Shaping a minibinder for a PIN domain

A phenylalanine sits at the end of a helix, followed directly by a pair of aspartates, putting an oily ring beside a patch of negative charge. It belongs to our target, a PIN domain-containing protein from Cyclobacteriaceae.

Target sequence: MRYLLDTHVVLWIAFDDTQISQKARDILLTDDTEIYLSAISIWEICIKYRLGKLDLKNHTPETLVDGFKRNFECRFLDLEFDDAVSFFNLNADHHKDPFDRMLVWQALQHRLCIISNDEKIHAYKDTGLKLIW

The starting minibinder has 92 residues: MKLEDERFKEIVELYEKYKKKKTQQAKLKLIYKTLKKIKKKYKLSKEEAIKLQNDFFEEMEKEYPYLRYDLGYNQFRLMIYYVLEKIYKEDQ

This is the structural model for those sequences.
Amino acid sequence: MRYLLDTHVVLWIAFDDTQISQKARDILLTDDTEIYLSAISIWEICIKYRLGKLDLKNHTPETLVDGFKRNFECRFLDLEFDDAVSFFNLNADHHKDPFDRMLVWQALQHRLCIISNDEKIHAYKDTGLKLIW
Amino acid sequence: MKLEDERFKEIVELYEKYKKKKTQQAKLKLIYKTLKKIKKKYKLSKEEAIKLQNDFFEEMEKEYPYLRYDLGYNQFRLMIYYVLEKIYKEDQ
Repeated sequence: MRYLLDTHVVLWIAFDDTQISQKARDILLTDDTEIYLSAISIWEICIKYRLGKLDLKNHTPETLVDGFKRNFECRFLDLEFDDAVSFFNLNADHHKDPFDRMLVWQALQHRLCIISNDEKIHAYKDTGLKLIW
Repeated sequence: MKLEDERFKEIVELYEKYKKKKTQQAKLKLIYKTLKKIKKKYKLSKEEAIKLQNDFFEEMEKEYPYLRYDLGYNQFRLMIYYVLEKIYKEDQ
């Protein structure tokens, strides 16, 4: 199965692995799983970092990404033009976070299971979104 | 100081070899082989093995605070606990 990391999980892999559930940890390290890191998560991290709302410790977003490339076997998911266009079809009345909404839409369009403990993301369950934590 | 703790020395040696591996599979295989050897050599229960690793990482981060933010070190720690769970699940 193919999995998509939510942004908090990206940060927890980098800085605080005690927050990661045993189930998510098993998925991250099991052979033949495909783990995706979205450009949307990196974009969110960049914005919050520049605003002073996210402490990356001794990292910039660039060195964080370089660290992932060297140390974590994952694939990088771009924001496709067609996904950006079709995003308007997502019913997200309950959800205000534009980054998480786009992650959900990417997961639906690319048939990815989101690894997340966020209740607002889990509320998309009825859309057919696959979720795990 | 925990230099006379032979088990810490073995984990340091593991980490040094781990850094030289290039794939996740090679890293996990190395960790599995080494932790299973340590379990057998020191007859560690699951709780004792977890405590050993907790103590090791605590001591390393105390001595080298910058390691808390090193992605390679943090990935090593993630893999250690994953492999421990796998090893002790095999005991059932």

All structures and binding outcomes here are computer predictions, not measurements. Each step mutates the binder and is compared with the working design, the best so far.

What does Leu78Glu do in the binder's fifth helix? Prediction: binding weakens. The leucine lies against the target's Asp17 and Arg25, and the variant cannot be placed reliably. A negative charge so near Asp17 may be unwelcome.

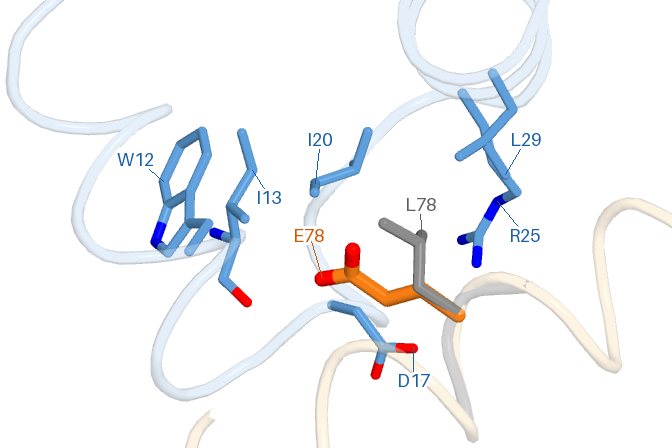
Leu78Glu overlaid on the earlier pose near target Asp17 and Arg25, with the old side chain gray, the new one orange and target residues blue. In every panel, a dashed line is a polar contact in that particular model; the text follows the consensus of the predictions, so the two can differ.

How about Tyr82Arg with Glu85Leu, farther along that helix? Prediction: the pair weakens binding. Tyr82 covers the target's Arg25, Asp26 and Leu29, while Glu85 meets its Gln22. The variant's position is uncertain, and neither mutation can be singled out.

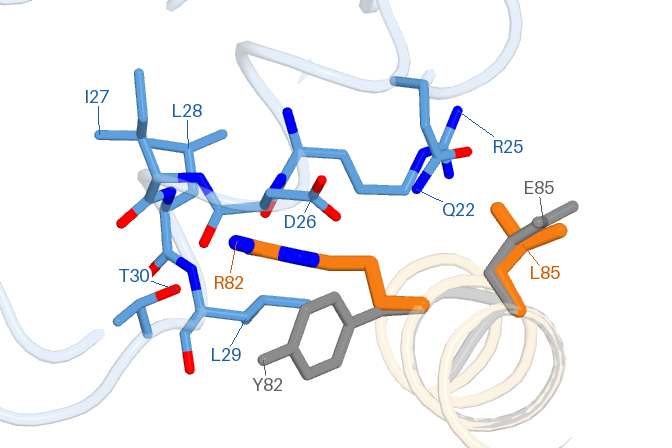
Tyr82Arg and Glu85Leu overlaid on the earlier pose, near target Gln22, Arg25, Asp26 and Leu29.

What follows from Gly72His, also in the fifth helix? Prediction: weaker binding, with no dependable pose. The glycine only grazes the target's Asn71, so there may be little room for a ring.

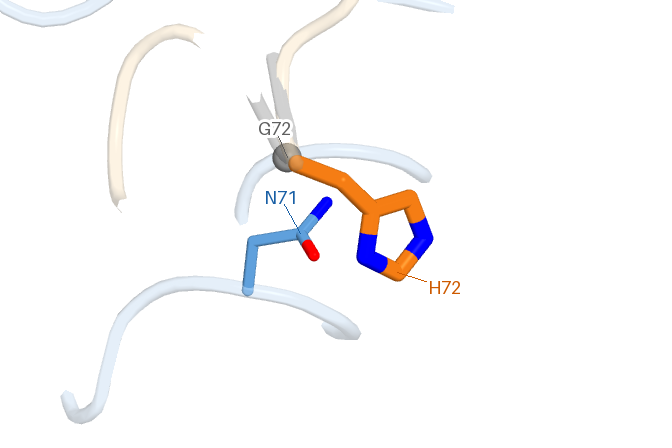
Gly72His beside target Asn71.

And Arg77Phe, in the middle of this helix? Prediction: it weakens binding. Arg77 forms a salt bridge with the target's Asp17, which phenylalanine cannot do. That loss may be why the model finds no convincing arrangement.

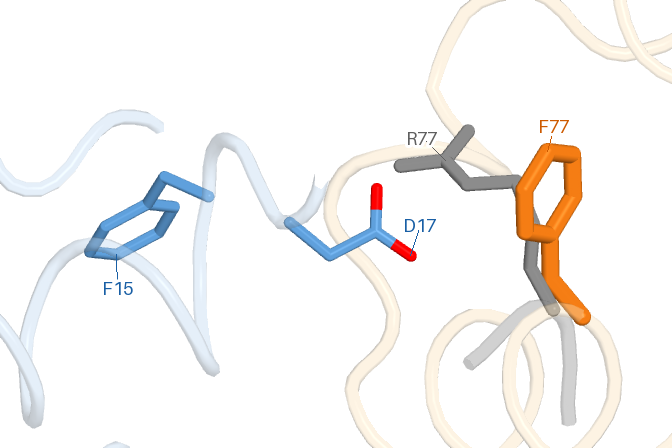
Arg77Phe near target Phe15 and Asp17.

What happens with Tyr69Glu in the fourth helix? Prediction: binding strengthens, and this becomes the working design. Glutamate keeps the tyrosine's contacts with the target's Lys57 and Asn58 and its backbone hydrogen bond to His59, adding a hydrogen bond to Asn58. A flexible polar side chain may suit this polar loop better than a ring.

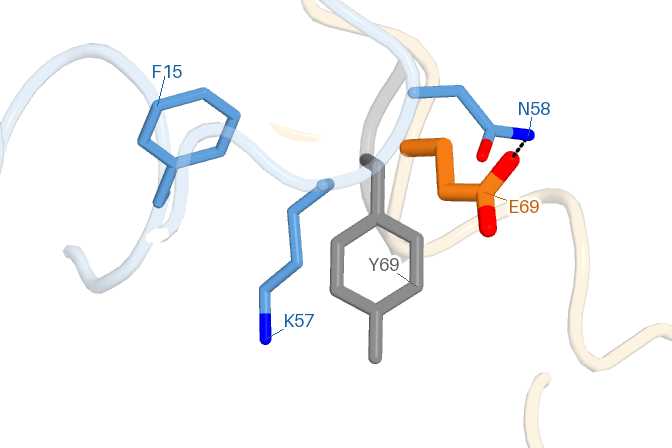
Tyr69Glu with target Phe15, Lys57 and Asn58.

Does Leu71Ile, early in the fifth helix, make a difference? Prediction: binding holds about level, so leucine stays. Both side chains touch the target's Ala14, His59 and Gly67. Isoleucine trades target Phe15 for Leu64, while the binder's Asn74 picks up Phe15, apparently an even exchange.

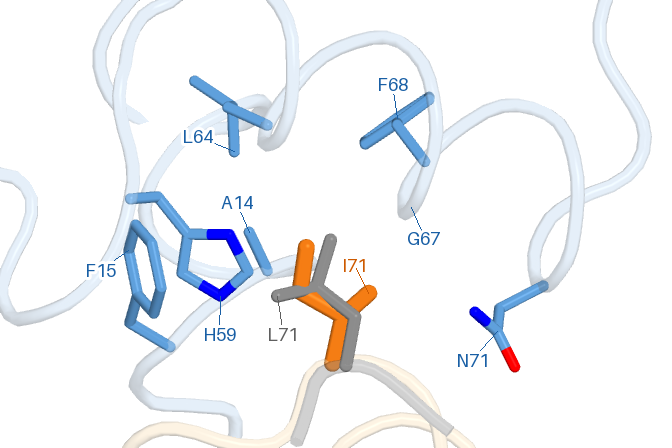
Leu71Ile among target Ala14, Phe15, His59, Leu64 and Gly67.

Where does Leu78Phe lead? Prediction: to weaker binding. The ring keeps the leucine's contacts with the target's Asp17, Arg25 and Leu29 and also reaches Ile20 and Leu28. The binder's Arg77, however, no longer rests against Asp17, so the extra bulk may disturb its neighbor.

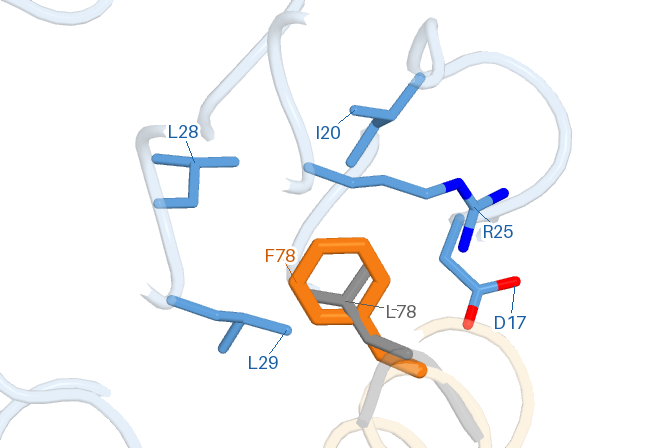
Leu78Phe with target Asp17, Ile20, Arg25, Leu28 and Leu29.

What of Gln25Arg in the second helix, together with Gln75Val in the fifth? Prediction: binding strengthens greatly, and both join the working design. The new arginine merely brushes the target's Asp31, to which glutamine was hydrogen-bonded. Valine still touches target Asn71, but gives up a hydrogen bond to its backbone and contact with Phe72.

Elsewhere, the binder's Gln24 gains a hydrogen bond to the backbone of target Glu73, its Leu71 reaches Leu64, and its Asn74 reaches Phe15. The interface may settle better overall, though neither mutation can take the credit alone.

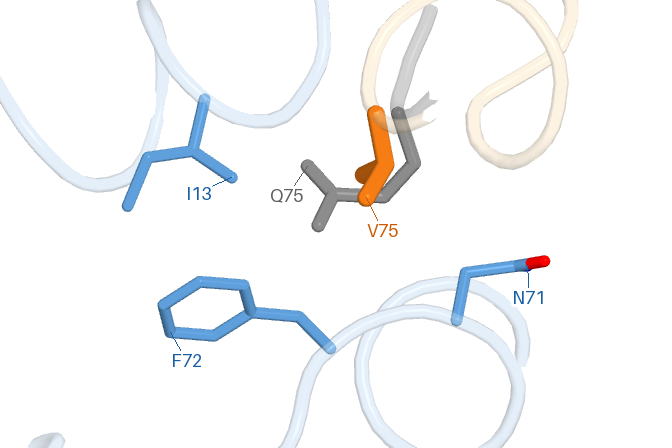
Gln75Val near target Ile13, Asn71 and Phe72.

How does Gln24Tyr, in the second helix, fare alongside Gly72Ser? Prediction: together they weaken binding. Tyrosine spreads across the target's Leu29, Phe72 and Glu73 but loses glutamine's hydrogen bond to the Glu73 backbone. Serine, like glycine, hardly meets target Asn71. Either change could contribute.

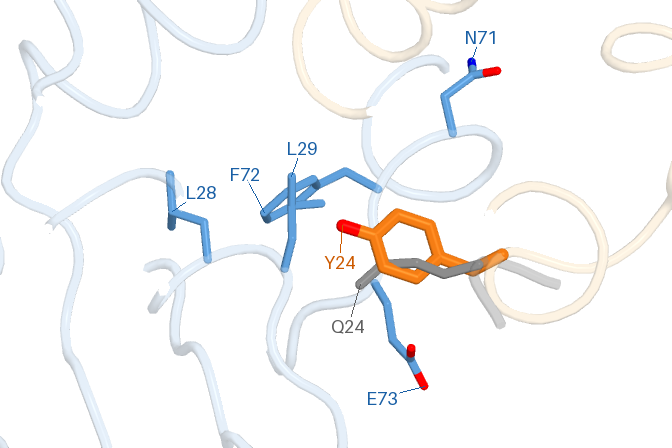
Gln24Tyr near target Leu29, Phe72 and Glu73.

What about Met79Asp with Tyr82Phe? Prediction: binding weakens sharply, and the pose becomes unreliable. Both original residues touch the target's Leu29. Aspartate would put a charge against that oily side chain, and phenylalanine lacks tyrosine's hydroxyl, but the effects cannot be separated.

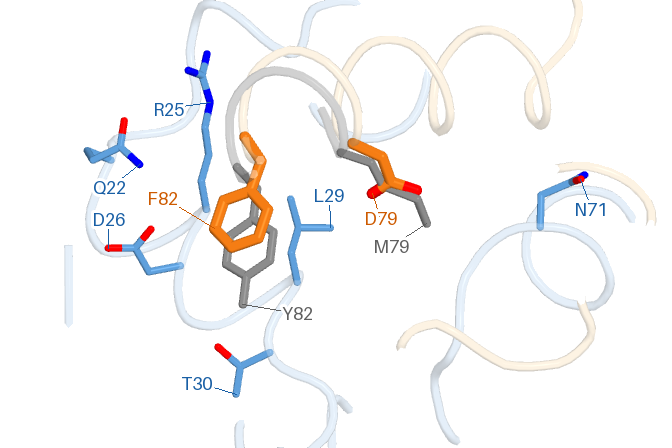
Tyr82Phe and Met79Asp near target Arg25, Asp26 and Leu29.

What does Glu85Leu do by itself? Prediction: it weakens binding considerably. Leucine touches the target's Gln22 just as glutamate does, so the contacts don't explain the drop. Perhaps this polar edge, near target Arg25, prefers an acidic partner.

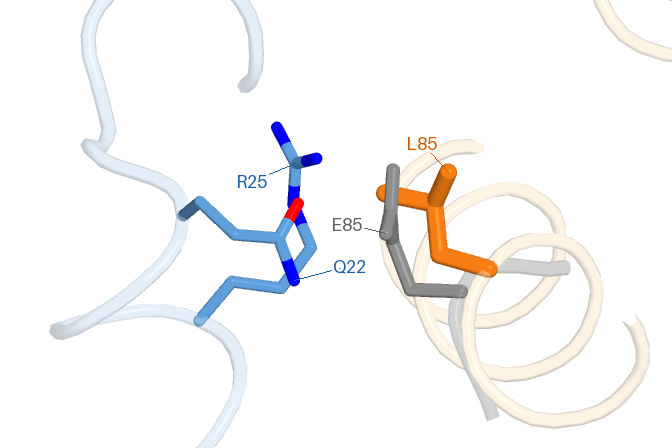
Glu85Leu beside target Gln22 and Arg25.

How does Gln24Ile compare? Prediction: binding is weaker. Isoleucine leans on the target's Phe72 and leaves Glu73, and its hydrocarbon side chain cannot replace glutamine's hydrogen bond. The binder's Leu71 also loses target Phe15.

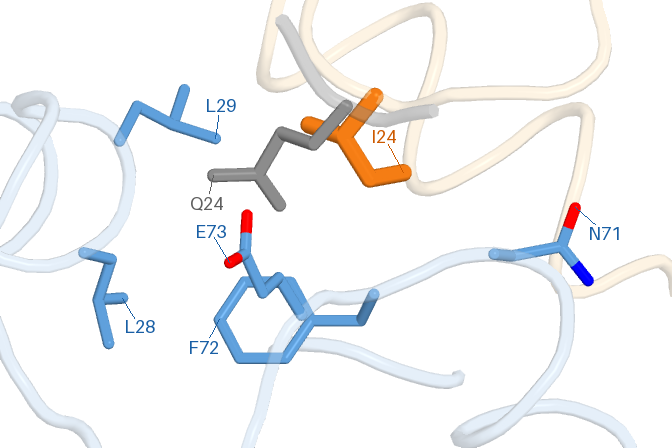
Gln24Ile near target Phe72 and Glu73.

What comes of Tyr82Leu? Prediction: a large loss of binding strength. Leucine still meets the target's Arg25, Asp26 and Leu29, but farther off the binder's Leu71 loses Phe15 and His59, and its Asn74 loses Phe15. The broad tyrosine may help seat the whole helix.

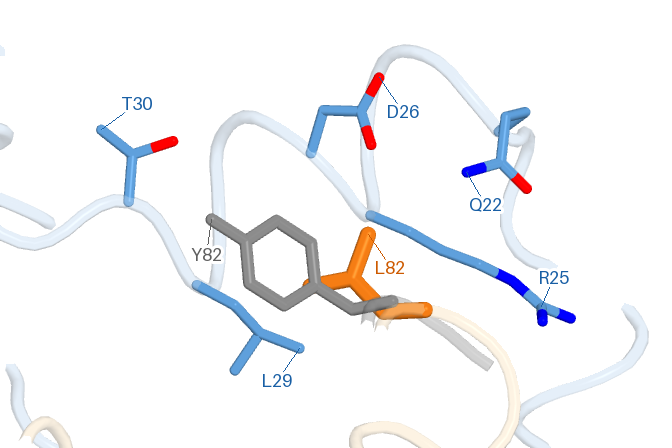
Tyr82Leu with target Arg25, Asp26 and Leu29.

And Gln24Tyr on its own? Prediction: this weakens binding. Tyrosine touches the target's Leu29, Phe72 and Glu73, but hydrogen-bonds to the backbone of Leu28 instead of Glu73, and the binder's Met79 loses Leu29. Every replacement tried here drops the bond to the Glu73 backbone, suggesting that it matters.

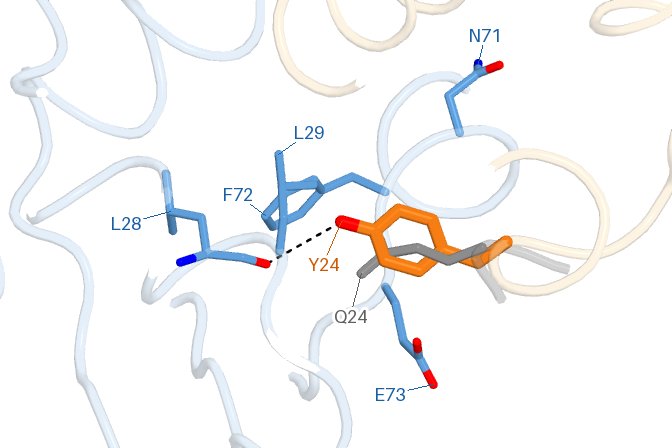
Gln24Tyr with target Leu28, Leu29, Phe72 and Glu73.

What is the effect of Tyr81Met in the fifth helix? Prediction: binding is essentially unchanged, and tyrosine stays. Either side chain lies along the target's Arg25, so a ring seems optional here.

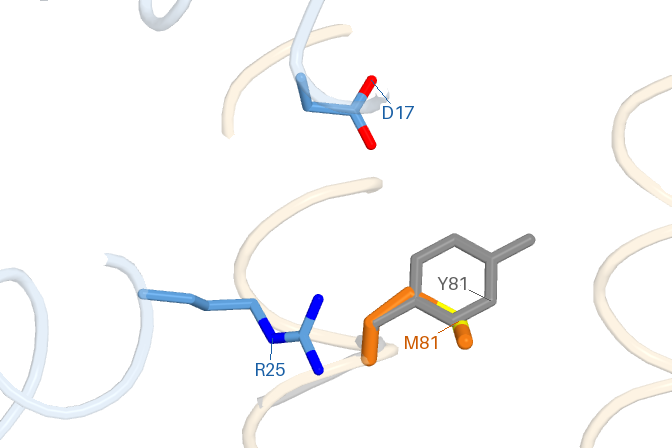
Tyr81Met near target Asp17 and Arg25.

How do Leu71His and Leu78Phe behave together? Prediction: they weaken binding severely, leaving no trustworthy pose. Leu71 occupies a largely nonpolar pocket lined by the target's Ala14, Phe15, His59, Leu64, Gly67 and Phe68, where polar histidine may fit poorly. Leu78Phe was already unfavorable in an earlier design, so histidine's share is unclear.

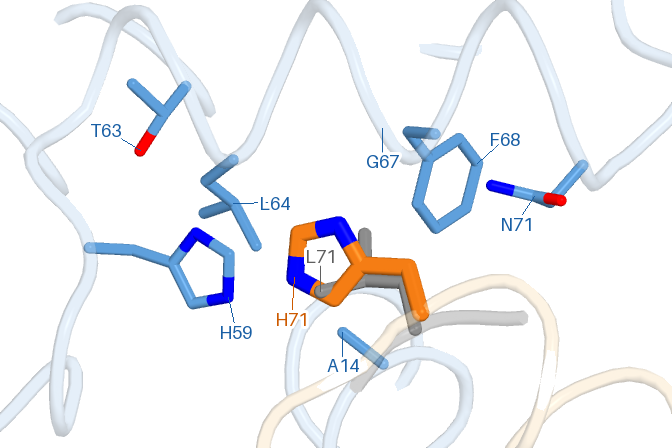
Leu71His among target Ala14, His59, Leu64, Gly67 and Phe68.

What does Leu71Ile do now that Gln25Arg and Gln75Val are present? Prediction: it strengthens binding and enters the working design. Isoleucine keeps the target's Ala14, His59, Leu64 and Gly67 while losing Phe15 and Phe68, which offers no obvious reason for a gain. The same mutation was neutral earlier, so its value seems to depend on the surrounding design.

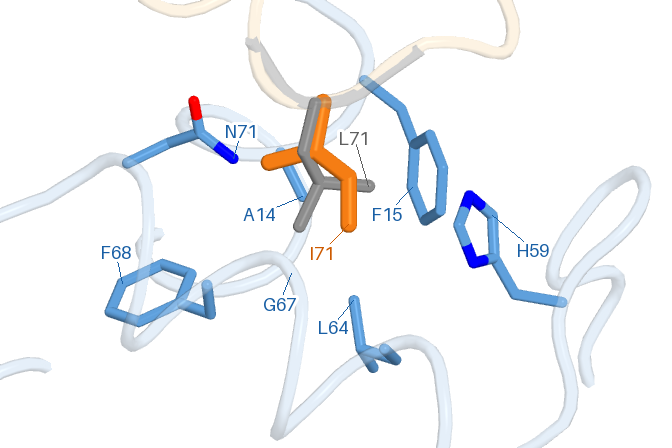
Leu71Ile among target Ala14, Phe15, His59, Leu64, Gly67 and Phe68.

What does a charge reversal, Glu69Lys, bring? Prediction: binding stays about the same, and glutamate is kept. Lysine retains contact with the target's Lys57 and the backbone hydrogen bond to His59 but loses Asn58, while the binder's Ile71 gains Phe15. Attraction to Lys57 is therefore unlikely to explain glutamate's earlier benefit.

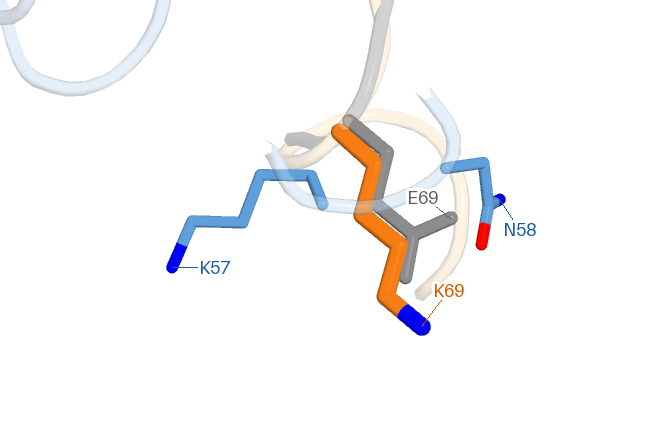
Glu69Lys beside target Lys57 and Asn58.

The best design carries Gln25Arg, Tyr69Glu, Leu71Ile and Gln75Val. Its interface is confidently modelled, and it is predicted to bind far more strongly than the starting design.

Final sequence: MKLEDERFKEIVELYEKYKKKKTQRAKLKLIYKTLKKIKKKYKLSKEEAIKLQNDFFEEMEKEYPYLREDIGYNVFRLMIYYVLEKIYKEDQ

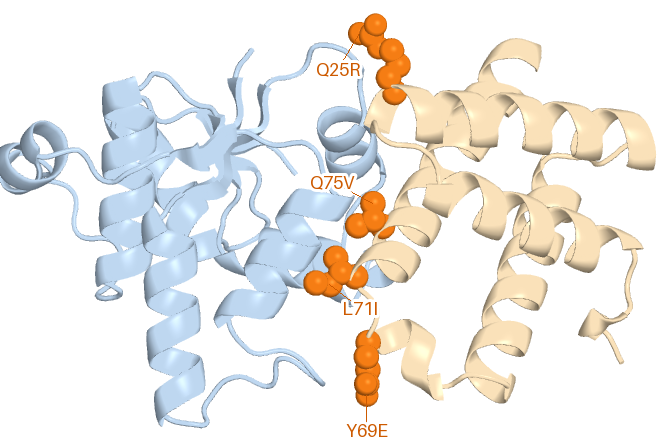
The final complex, with the target pale blue, the binder pale orange and side chains that differ from the start as orange spheres.

So what does this target want? The predictions favor an interface carried by the binder's fifth helix. That means an aliphatic side chain at 71, here preferably isoleucine, in the pocket by target Ala14 and Leu64, and Leu78, Met79 and Tyr82 around target Leu29. Glycine at 72 and glutamate at 85 are worth keeping, and valine at 75 is favored in combination with arginine at 25.

Around that core, the predictions favor polar partners. The binder's Gln24 bonds to the backbone of target Glu73, and its Arg77 pairs with Asp17. In the final model, the binder's Arg25 also forms salt bridges with target Asp31 and Asp32, its Arg68 with Asp16 and Asp17, and its Lys89 with Asp26, though none of these is tested alone. Position 69 accepts a flexible side chain of either charge, and 81 accepts tyrosine or methionine.

The predictions argue against an acid or a ring at 78, histidine at 72, leucine in place of Tyr82, and hydrophobic replacements for Gln24, Arg77 or Glu85, even when the new side chain touches more of the target.